Biochemist: The target is a polyketide cyclase / dehydrase and lipid transport protein from Pseudomonadota, or possibly one domain of it: MSTNNFATQSSPSAIHWPDEFRPGRVPIHIRNELNVRASPDSVWQVLIDAQRWPSFYPQASEVDLGGATTLEQDLNFSWKTMGLRINCNVREFEPESRLAWDAKGVGTWAYHAWLITPTATGCHVLTEETQHGWLCRLGQLMMPGSLHIKWHQVWLEKLELEAQCLDAGKNGH

The starting minibinder is: SNREFLSKNTLDVGGYRYTVRRFRNEDGSLAFELEVESAEEDPDKQAAALAFAIFLTLQLYGDQIDPRSTIAVSWKKA

Computed backbone of the complex, before any changes:
């Protein structure tokens, strides 16, 4: 029953939302931010290497990039997360800065976006997702948004650890 | 005392915006600031929303909370 009035009246978003996924147009909007102690380049490399996500992010499995090596603009890819297979298309790809994909699974449609911004100690990483569909409405009744927000925080923390490892390897050369 | 901002999580659902901010104090302890923003005026629903903000914080960071941690909760009228 409720609408997400806050998104239509809040500060301008740093994310380039497609209209159908804009906050305020959909029932669920989650946002996770972390000040990451790793270089933007290393965070980016870990993020776009989706075939390796299952090795460090527990909610990722069965990643299929259709023959591509890493994520790239307009790539169609699929993976399983939180019990669902989702089919994605990369809608925005700005190296070391922006990555976004739309996602479609059974009863769910989502837009997931990342923004990496350099800082004095590494980078700030923002990840946001908007969701709609009948399955996300069922999830609101049972566990309204808390599962996704928790796991996306875990994803950010695991990305940081992996990126720190990459940074350490580069310095070791 | 200067503290370091670590992370921020925001959930918009059901006419409520739940925000959790996590900081590290100079002594290494963690501080959490929870905010619920809504136009809701029913005190019972406001209380339930504040309780849900605490639940979200425990889901996110429950394994990091210890006796030195602080949690501050506030309401913001939309």
């Amino acid at each position: 029953m409720s609408t997400n009035n806050f998104a239509t009246q809040s500060s301008p978003s740093a994310i380039h939302w497609p209209d159908e996924f804009r906050p305020g147009r959909v029932p669920i909007h989650i946002r996770n931010e972390l000040n990451v102690r790793a270089s933007p380049d290393s965070v980016w490399q870990v993020l776009i290497d989706a075939q390796r996500w299952p090795s460090f992010y527990p909610q990722a499995s069965e990643v299929d990039l259709g023959g591509a090596t890493t994520l790239e603009q307009d790539l169609n890819f699929s993976w399983k997360t939180m019990g669902l297979r989702i089919n994605c298309n990369v809608r925005e790809f700005e190296p070391e800065s922006r990555l976004a994909w739309d996602a479609k699974g059974v009863g769910t449609w989502a837009y997931h976006a990342w923004l990496i911004t350099p800082t004095a100690t590494g980078c700030h990483v923002l990840t946001e997702e908007t969701q709609h569909g009948w399955l996300c409405r069922l999830g609101q009744l049972m566990m309204p948004g808390s599962l996704h927000i928790k796991w996306h925080q875990v994803w950010l923390e695991k990305l940081e650890l992996e990126a720190q490892c990459l940074d350490a390897g580069k310095n070791g050369h | 005392s200067n503290r370091e901002f670590l992370s921020k999580n925001t959930l918009d659902v059901g006419g409520y915006r739940y925000t959790v901010r996590r900081f590290r104090n100079e002594d290494g302890s963690l501080a959490f600031e929870l905010e619920v923003e809504s136009a809701e005026e029913d005190p019972d629903k406001q209380a339930a929303a504040l309780a849900f903000a605490i639940f979200l914080t425990l889901q996110l960071y429950g394994d990091q909370i210890d006796p030195r941690s602080t949690i501050a909760v506030s309401w913001k009228k939309a």

Where do they meet?

Structural biologist: The binder's first strand pairs with the target strand running through His29 to Asn35, while its helix lies against the target around Pro144 to Gln153. All structures and outcomes here are computed predictions, not measurements.

Biochemist: The first round changes binder alanine 78 to threonine.

Structural biologist: Ala78, at the chain's end, has no steady target contact. No change in binding is expected, and the starting design stays. Threonine finds no partner either.

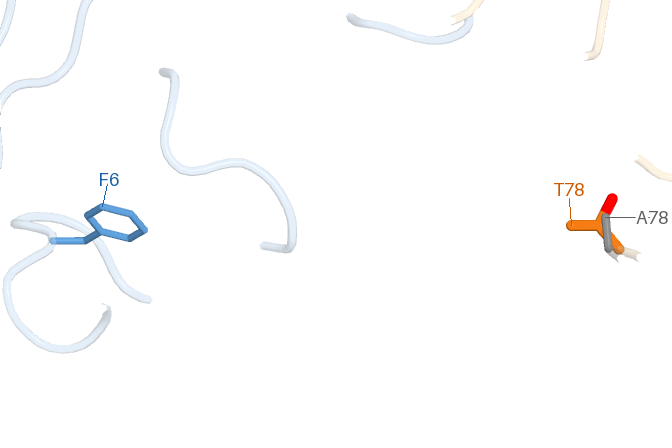
Alanine 78 to threonine near target Phe6, with the old side chain gray, the new one orange and target residues blue. The close-ups each come from a single predicted structure, whose polar contacts are dashed; the text counts only contacts that most of the models share.

Biochemist: What about phenylalanine 55 to tyrosine?

Structural biologist: This helix residue only grazes target Ser146. The edit is expected to help and becomes the running best. Tyr55 rests against target Met143, plausibly a good fit between an aromatic ring and a flexible, sulfur-containing side chain.

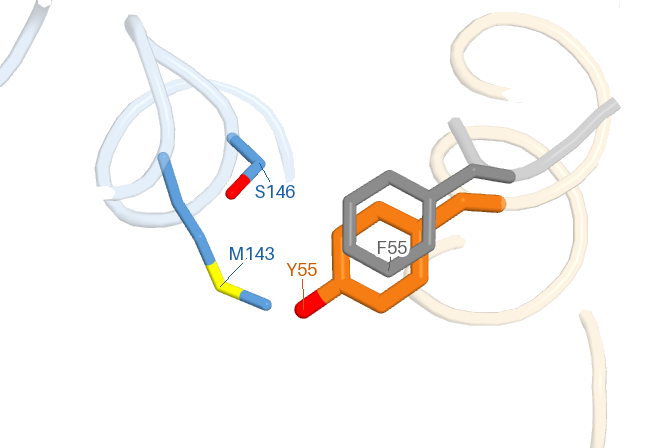
Phenylalanine 55 to tyrosine, with target Met143 and Ser146.

Biochemist: And tyrosine 61 to aspartate?

Structural biologist: Tyr61, also in the helix, hydrogen-bonds to and packs against target Gln153. The edit is expected to hurt badly, leaving no reliably predicted complex. Aspartate probably lacks the reach and surface for either job, and target Glu157 may repel it.

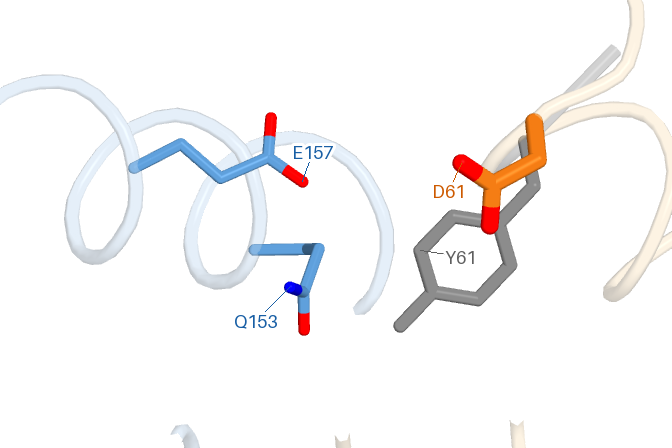
Tyrosine 61 to aspartate, with target Gln153 and Glu157.

Biochemist: Suppose we combine lysine 8 to arginine, leucine 11 to lysine, aspartate 12 to asparagine and leucine 60 to glutamine.

Structural biologist: On the first strand, Lys8 pairs with target Glu33, Leu11 lies against target Gly145, and Asp12 touches target Asn4 and His29. Helix residue Leu60 meets target Gln153. The set is expected to hurt greatly, and the binder's placement becomes uncertain. Losing two hydrophobic leucines may be responsible, but no edit is isolated.

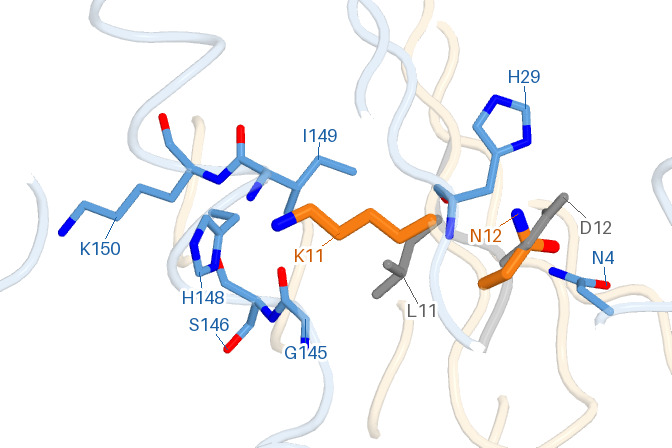
Leucine 11 to lysine and aspartate 12 to asparagine, laid onto the earlier design's pose, with target Asn4, His29, Gly145 and Ile149.

Biochemist: How about leucine 11 to methionine, glutamate 37 to aspartate, phenylalanine 52 to leucine and leucine 60 to asparagine?

Structural biologist: The leucines touch target Gly145 and Gln153 as before. Glu37, on the third strand, meets target Phe6, and helix residue Phe52 brushes target Pro144 and Ser146. This is expected to hurt severely, again without a dependable arrangement. Both rounds replace Leu11 and make position 60 polar, so either could be the cause.

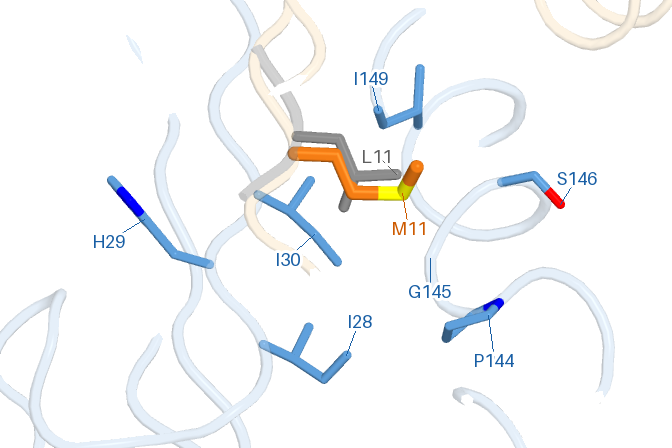
Leucine 11 to methionine, with target Ile30, Gly145 and Ile149.

Biochemist: Next come glutamate 4 to arginine, tyrosine 16 to glutamate, arginine 17 to tyrosine and glutamate 37 to histidine.

Structural biologist: Glu4 forms a salt bridge with target Arg37. Binder Arg17, on the second strand, and Glu37 lean on target Phe6, which Tyr16 skims. Together the edits are expected to hurt. Arg4 puts positive charge beside target Arg37, positions 16 and 37 lose contact, and Tyr17 only brushes target Thr8 and Ser10. Repulsion and lost packing may both contribute.

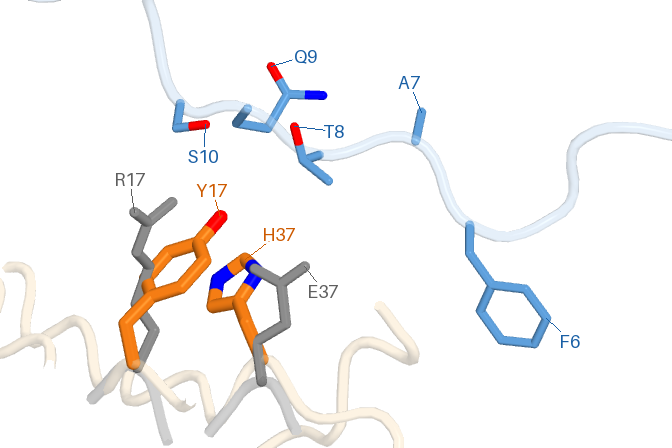
Arginine 17 to tyrosine and glutamate 37 to histidine, with target Phe6, Thr8 and Ser10.

Biochemist: What of phenylalanine 23 to tyrosine, glutamate 26 to proline, alanine 39 to serine and tyrosine 55 to phenylalanine?

Structural biologist: Only Tyr55 has a steady partner, target Met143. The combination is expected to hurt. Phe55 still meets that methionine and the others remain out of contact, so the contacts don't explain it.

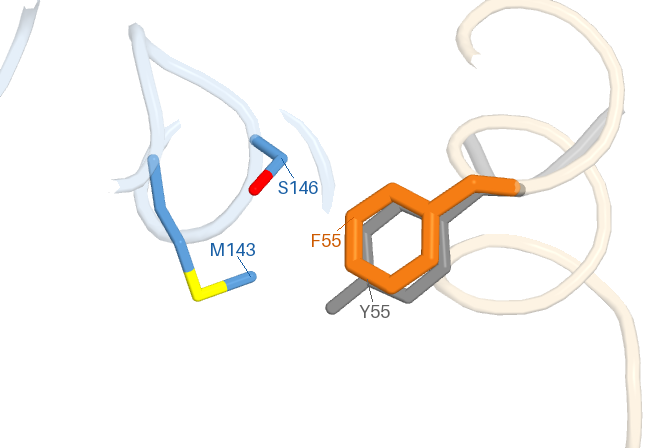
Tyrosine 55 to phenylalanine, with target Met143 and Ser146.

Biochemist: And arginine 17 to phenylalanine alone?

Structural biologist: Arg17 lies against target Phe6. The swap is expected to hurt. Phe17 keeps no steady contact, suggesting that a long, flexible cation suits that ring better than another aromatic does.

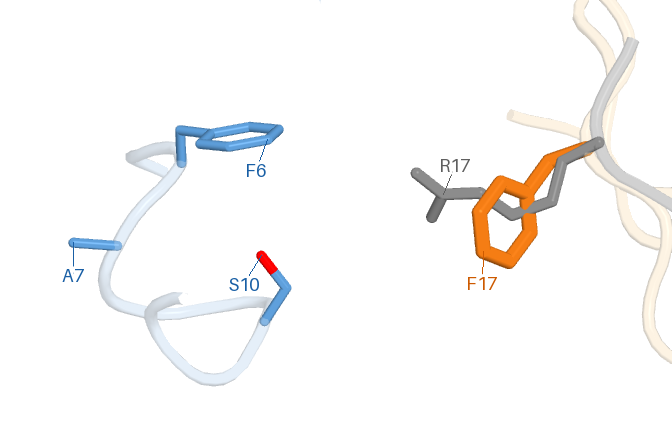
Arginine 17 to phenylalanine, with target Phe6, Ala7 and Ser10.

Biochemist: Now take phenylalanine 5 to glutamate, aspartate 44 to alanine and threonine 57 to leucine.

Structural biologist: Phe5, on the first strand, rests on target Asn35; the two helix residues have no steady partner. This trio is expected to help, and it becomes the running best. Glu5 hydrogen-bonds to target Asn35 through the backbone and, like Lys8, now touches target Phe6, though packing against target Glu33 and Leu34 is lost. Alanine and leucine might stabilize the helix, but the credit can't be divided.

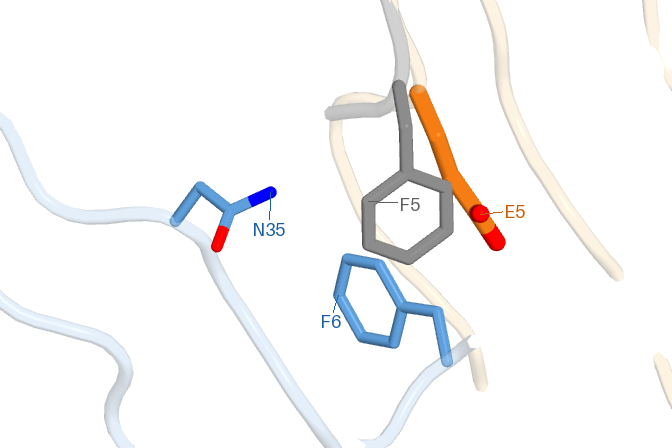
Phenylalanine 5 to glutamate, with target Phe6 and Asn35.

Biochemist: What follows from threonine 10 to isoleucine, glutamate 33 to aspartate and alanine 39 to serine?

Structural biologist: Thr10 pairs backbones with target Arg31, and the other two lack steady contacts. Little difference is expected, so the running best stands. Ile10 adds packing against Arg31 and Lys8 regains target Glu33, perhaps offset as Glu5 and Lys8 leave target Phe6.

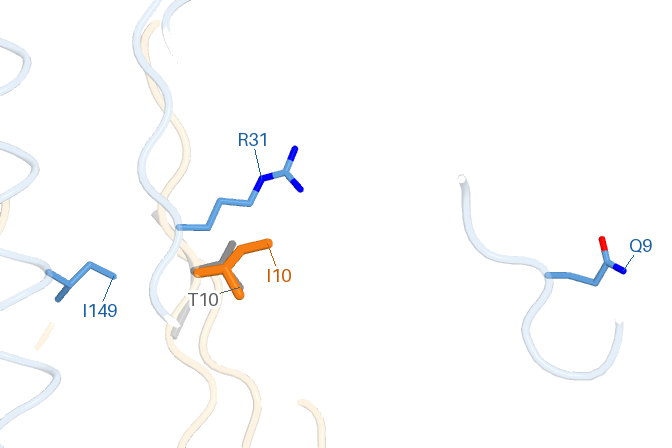
Threonine 10 to isoleucine, with target Gln9, Arg31 and Ile149.

Biochemist: And threonine 10 to isoleucine by itself?

Structural biologist: Starting from that same backbone pairing, it is expected neither to help nor to hurt, and isn't kept. Ile10 again packs against target Arg31, while Lys8 gains target Glu33 and Tyr55 gains target Pro144. Both residues are beta-branched and suit a strand, which may make them interchangeable.

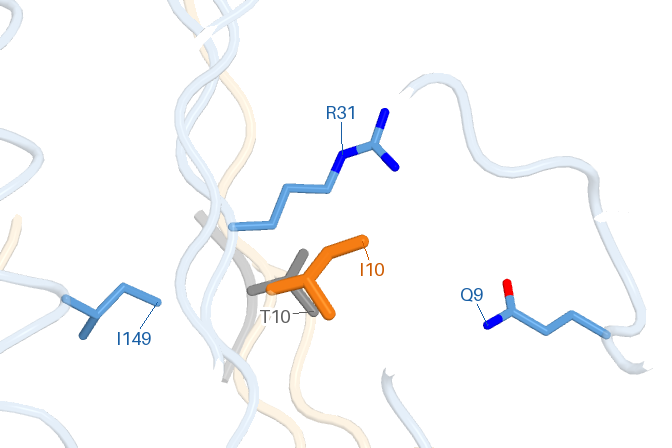
Threonine 10 to isoleucine alone, with target Gln9, Arg31 and Ile149.

Biochemist: Consider glutamate 5 to phenylalanine, threonine 10 to isoleucine, leucine 34 to asparagine and alanine 39 to serine.

Structural biologist: Glu5 touches target Phe6 and Asn35, and Thr10 pairs with target Arg31. Binder Leu34, on the third strand, and Ala39, in a loop, have no steady partners. The set is expected to help, and all four edits enter the running best. Phe5 packs against target Asn35 and Ile10 against Arg31. Ser7 and Lys8 lie on target Leu34 and Glu33, with Lys8 leaving target Phe6. Snugger strand packing may explain it, though no single edit earns the credit.

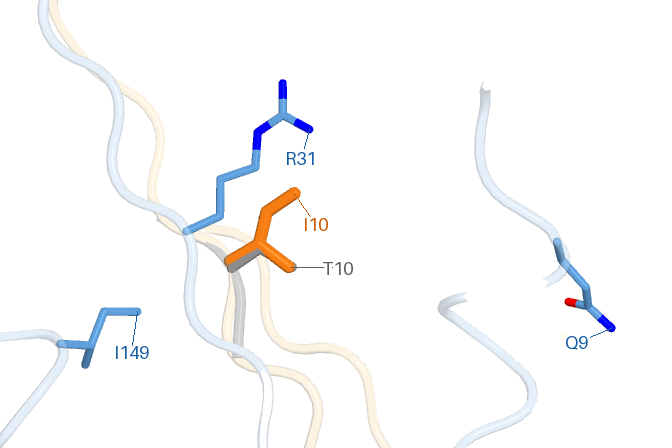
Threonine 10 to isoleucine in this combination, with target Gln9, Arg31 and Ile149.

Biochemist: What does phenylalanine 5 to tryptophan do?

Structural biologist: Phe5 has a backbone hydrogen bond and packing with target Asn35. Binding is expected to stay about level, and Phe5 remains. Trp5 spreads across target Glu33, Leu34, Asn35 and His124, and Gln59 meets target Lys150. Losing the hydrogen bond may cancel the extra coverage.

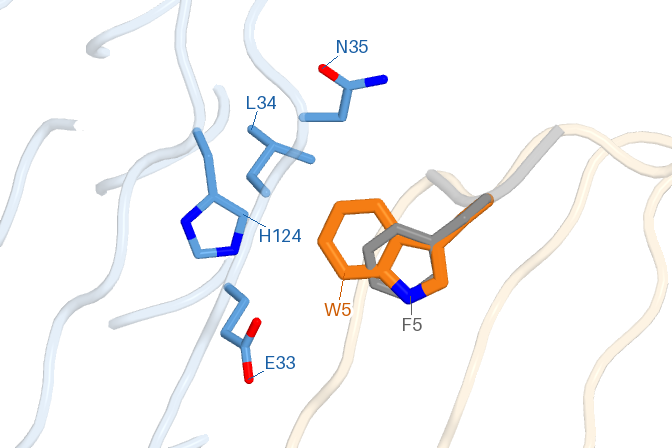
Phenylalanine 5 to tryptophan, with target Glu33, Leu34, Asn35 and His124.

Biochemist: Then isoleucine 10 to threonine, tyrosine 55 to phenylalanine and leucine 57 to phenylalanine?

Structural biologist: Ile10 contacts target Arg31, Tyr55 target Met143, and Leu57 nothing steadily. No real change is expected, and the running best holds. Thr10 keeps the backbone bond, and Phe55 touches target Met143 and Ser146. Gln59 gains target Lys150, while Asp12 loses packing against target His29. Tyrosine's hydroxyl seems dispensable in this setting.

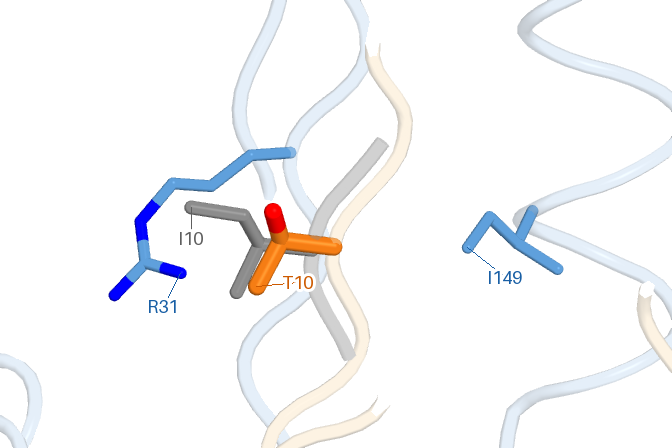
Isoleucine 10 to threonine, with target Arg31 and Ile149.

Biochemist: How do glutamate 4 to methionine, asparagine 9 to glycine and phenylalanine 52 to glutamate fare?

Structural biologist: Glu4 bridges to target Arg37. Asn9 hydrogen-bonds to target Asn32 and Gln153 and lies against target Ile149, while Phe52 skims target Pro144 and Ser146. These edits are expected to hurt a great deal. Met4 and Gly9 retain only glancing contacts, and Val13 leaves target Gln140. Glu52 and Tyr18 reach target Met143 and Lys8 forms a salt bridge with target Glu33, but that apparently cannot replace the lost polar anchors. Glycine may also loosen the strand.

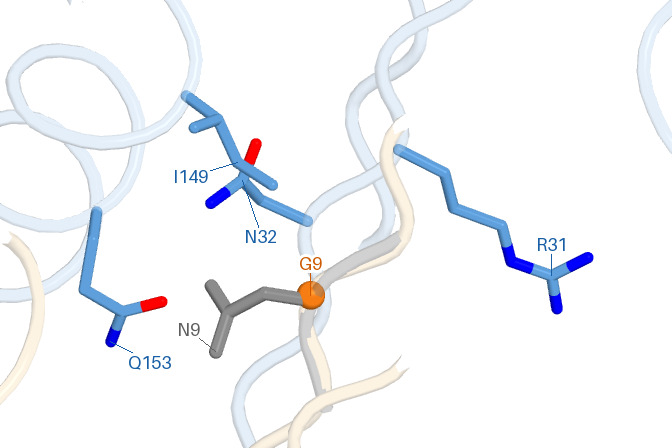
Asparagine 9 to glycine, with target Arg31, Asn32, Ile149 and Gln153.

Biochemist: What about serine 1 to aspartate, isoleucine 10 to threonine, asparagine 34 to leucine and alanine 44 to aspartate?

Structural biologist: Only Ile10 steadily touches the target, at Arg31. The group is expected to hurt. Thr10 keeps both the backbone bond and the packing, and the others gain no partners. The contacts offer no explanation; effects on the binder's own fold are possible.

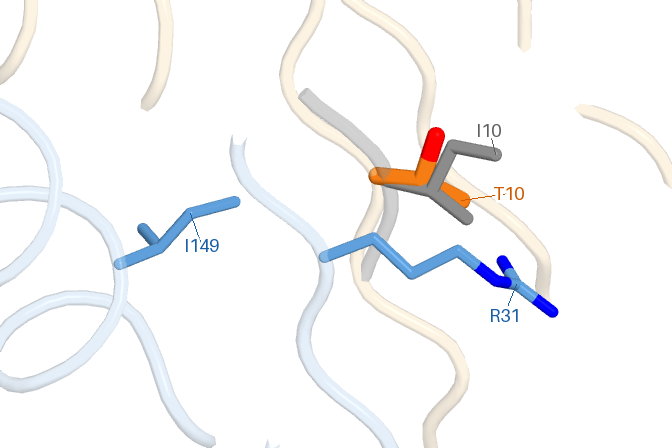
Isoleucine 10 to threonine in this group, with target Arg31 and Ile149.

Biochemist: And leucine 11 to valine, arginine 17 to glutamate and glutamate 37 to methionine?

Structural biologist: Leu11 sits against target Gly145, Arg17 now just grazes target Ser10, and Glu37 has no steady partner. They are expected to hurt. Val11 packs against target Ile30 and Ile149 instead, positions 17 and 37 make no steady contact, and Asp12 loses a hydrogen bond and packing with target His29. The shorter valine may shift the strand, though it isn't tested alone.

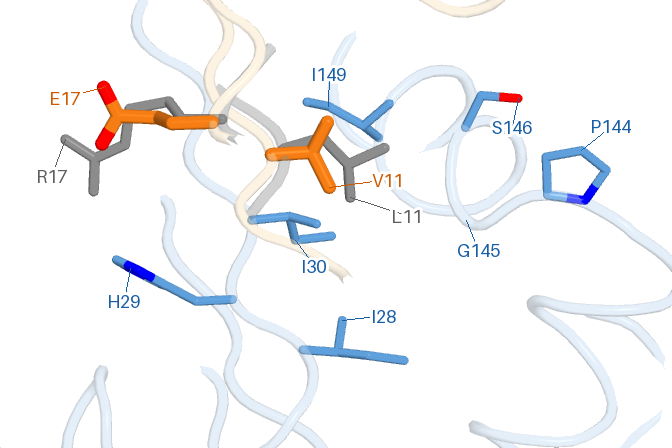
Leucine 11 to valine and arginine 17 to glutamate, with target His29, Ile30, Gly145 and Ile149.

Biochemist: Which design is best overall?

Structural biologist: The one from round twelve: SNREFLSKNILDVGGYRYTVRRFRNEDGSLAFENEVESSEEDPAKQAAALAFAIYLLLQLYGDQIDPRSTIAVSWKKA

It differs from the start by Ile10, Asn34, Ser39, Ala44, Tyr55 and Leu57. It is predicted to bind far better, with a confidently modelled interface.

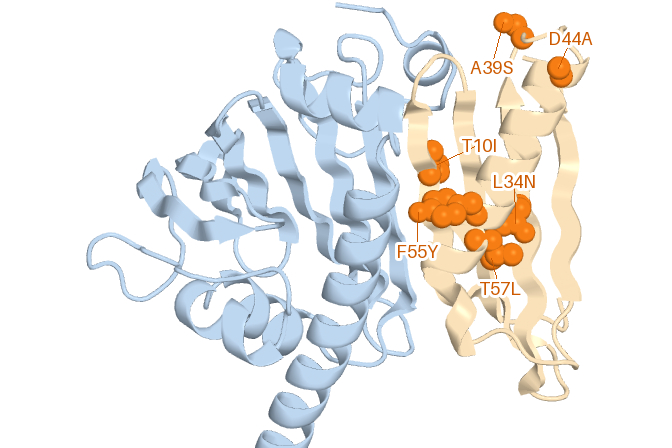
The final complex, with the target pale blue, the binder pale orange and side chains that differ from the start as orange spheres.

Biochemist: So what does this target want from a binder?

Structural biologist: The predictions favor a strand whose positions 6, 8, 10 and 12 pair backbones with target Asn35, Glu33, Arg31 and His29. Along it, they favor acidic Glu4 facing target Arg37, hydrogen-bonding Asn9 between target Asn32 and Gln153, leucine at 11 against target Gly145, and Asp12 at target His29. Position 5 accepts phenylalanine or tryptophan, and position 10 threonine or isoleucine. Binder Arg22 keeps a salt bridge with target Glu157, though it is never varied.

On the helix, they favor an aromatic at 55, preferably tyrosine, against target Met143, with Leu60 and Tyr61 at target Gln153. They argue most directly against aspartate at 61 and phenylalanine at 17. Combined edits also caution against removing the charge at 4, putting glycine at 9, replacing Leu11 or making position 60 polar.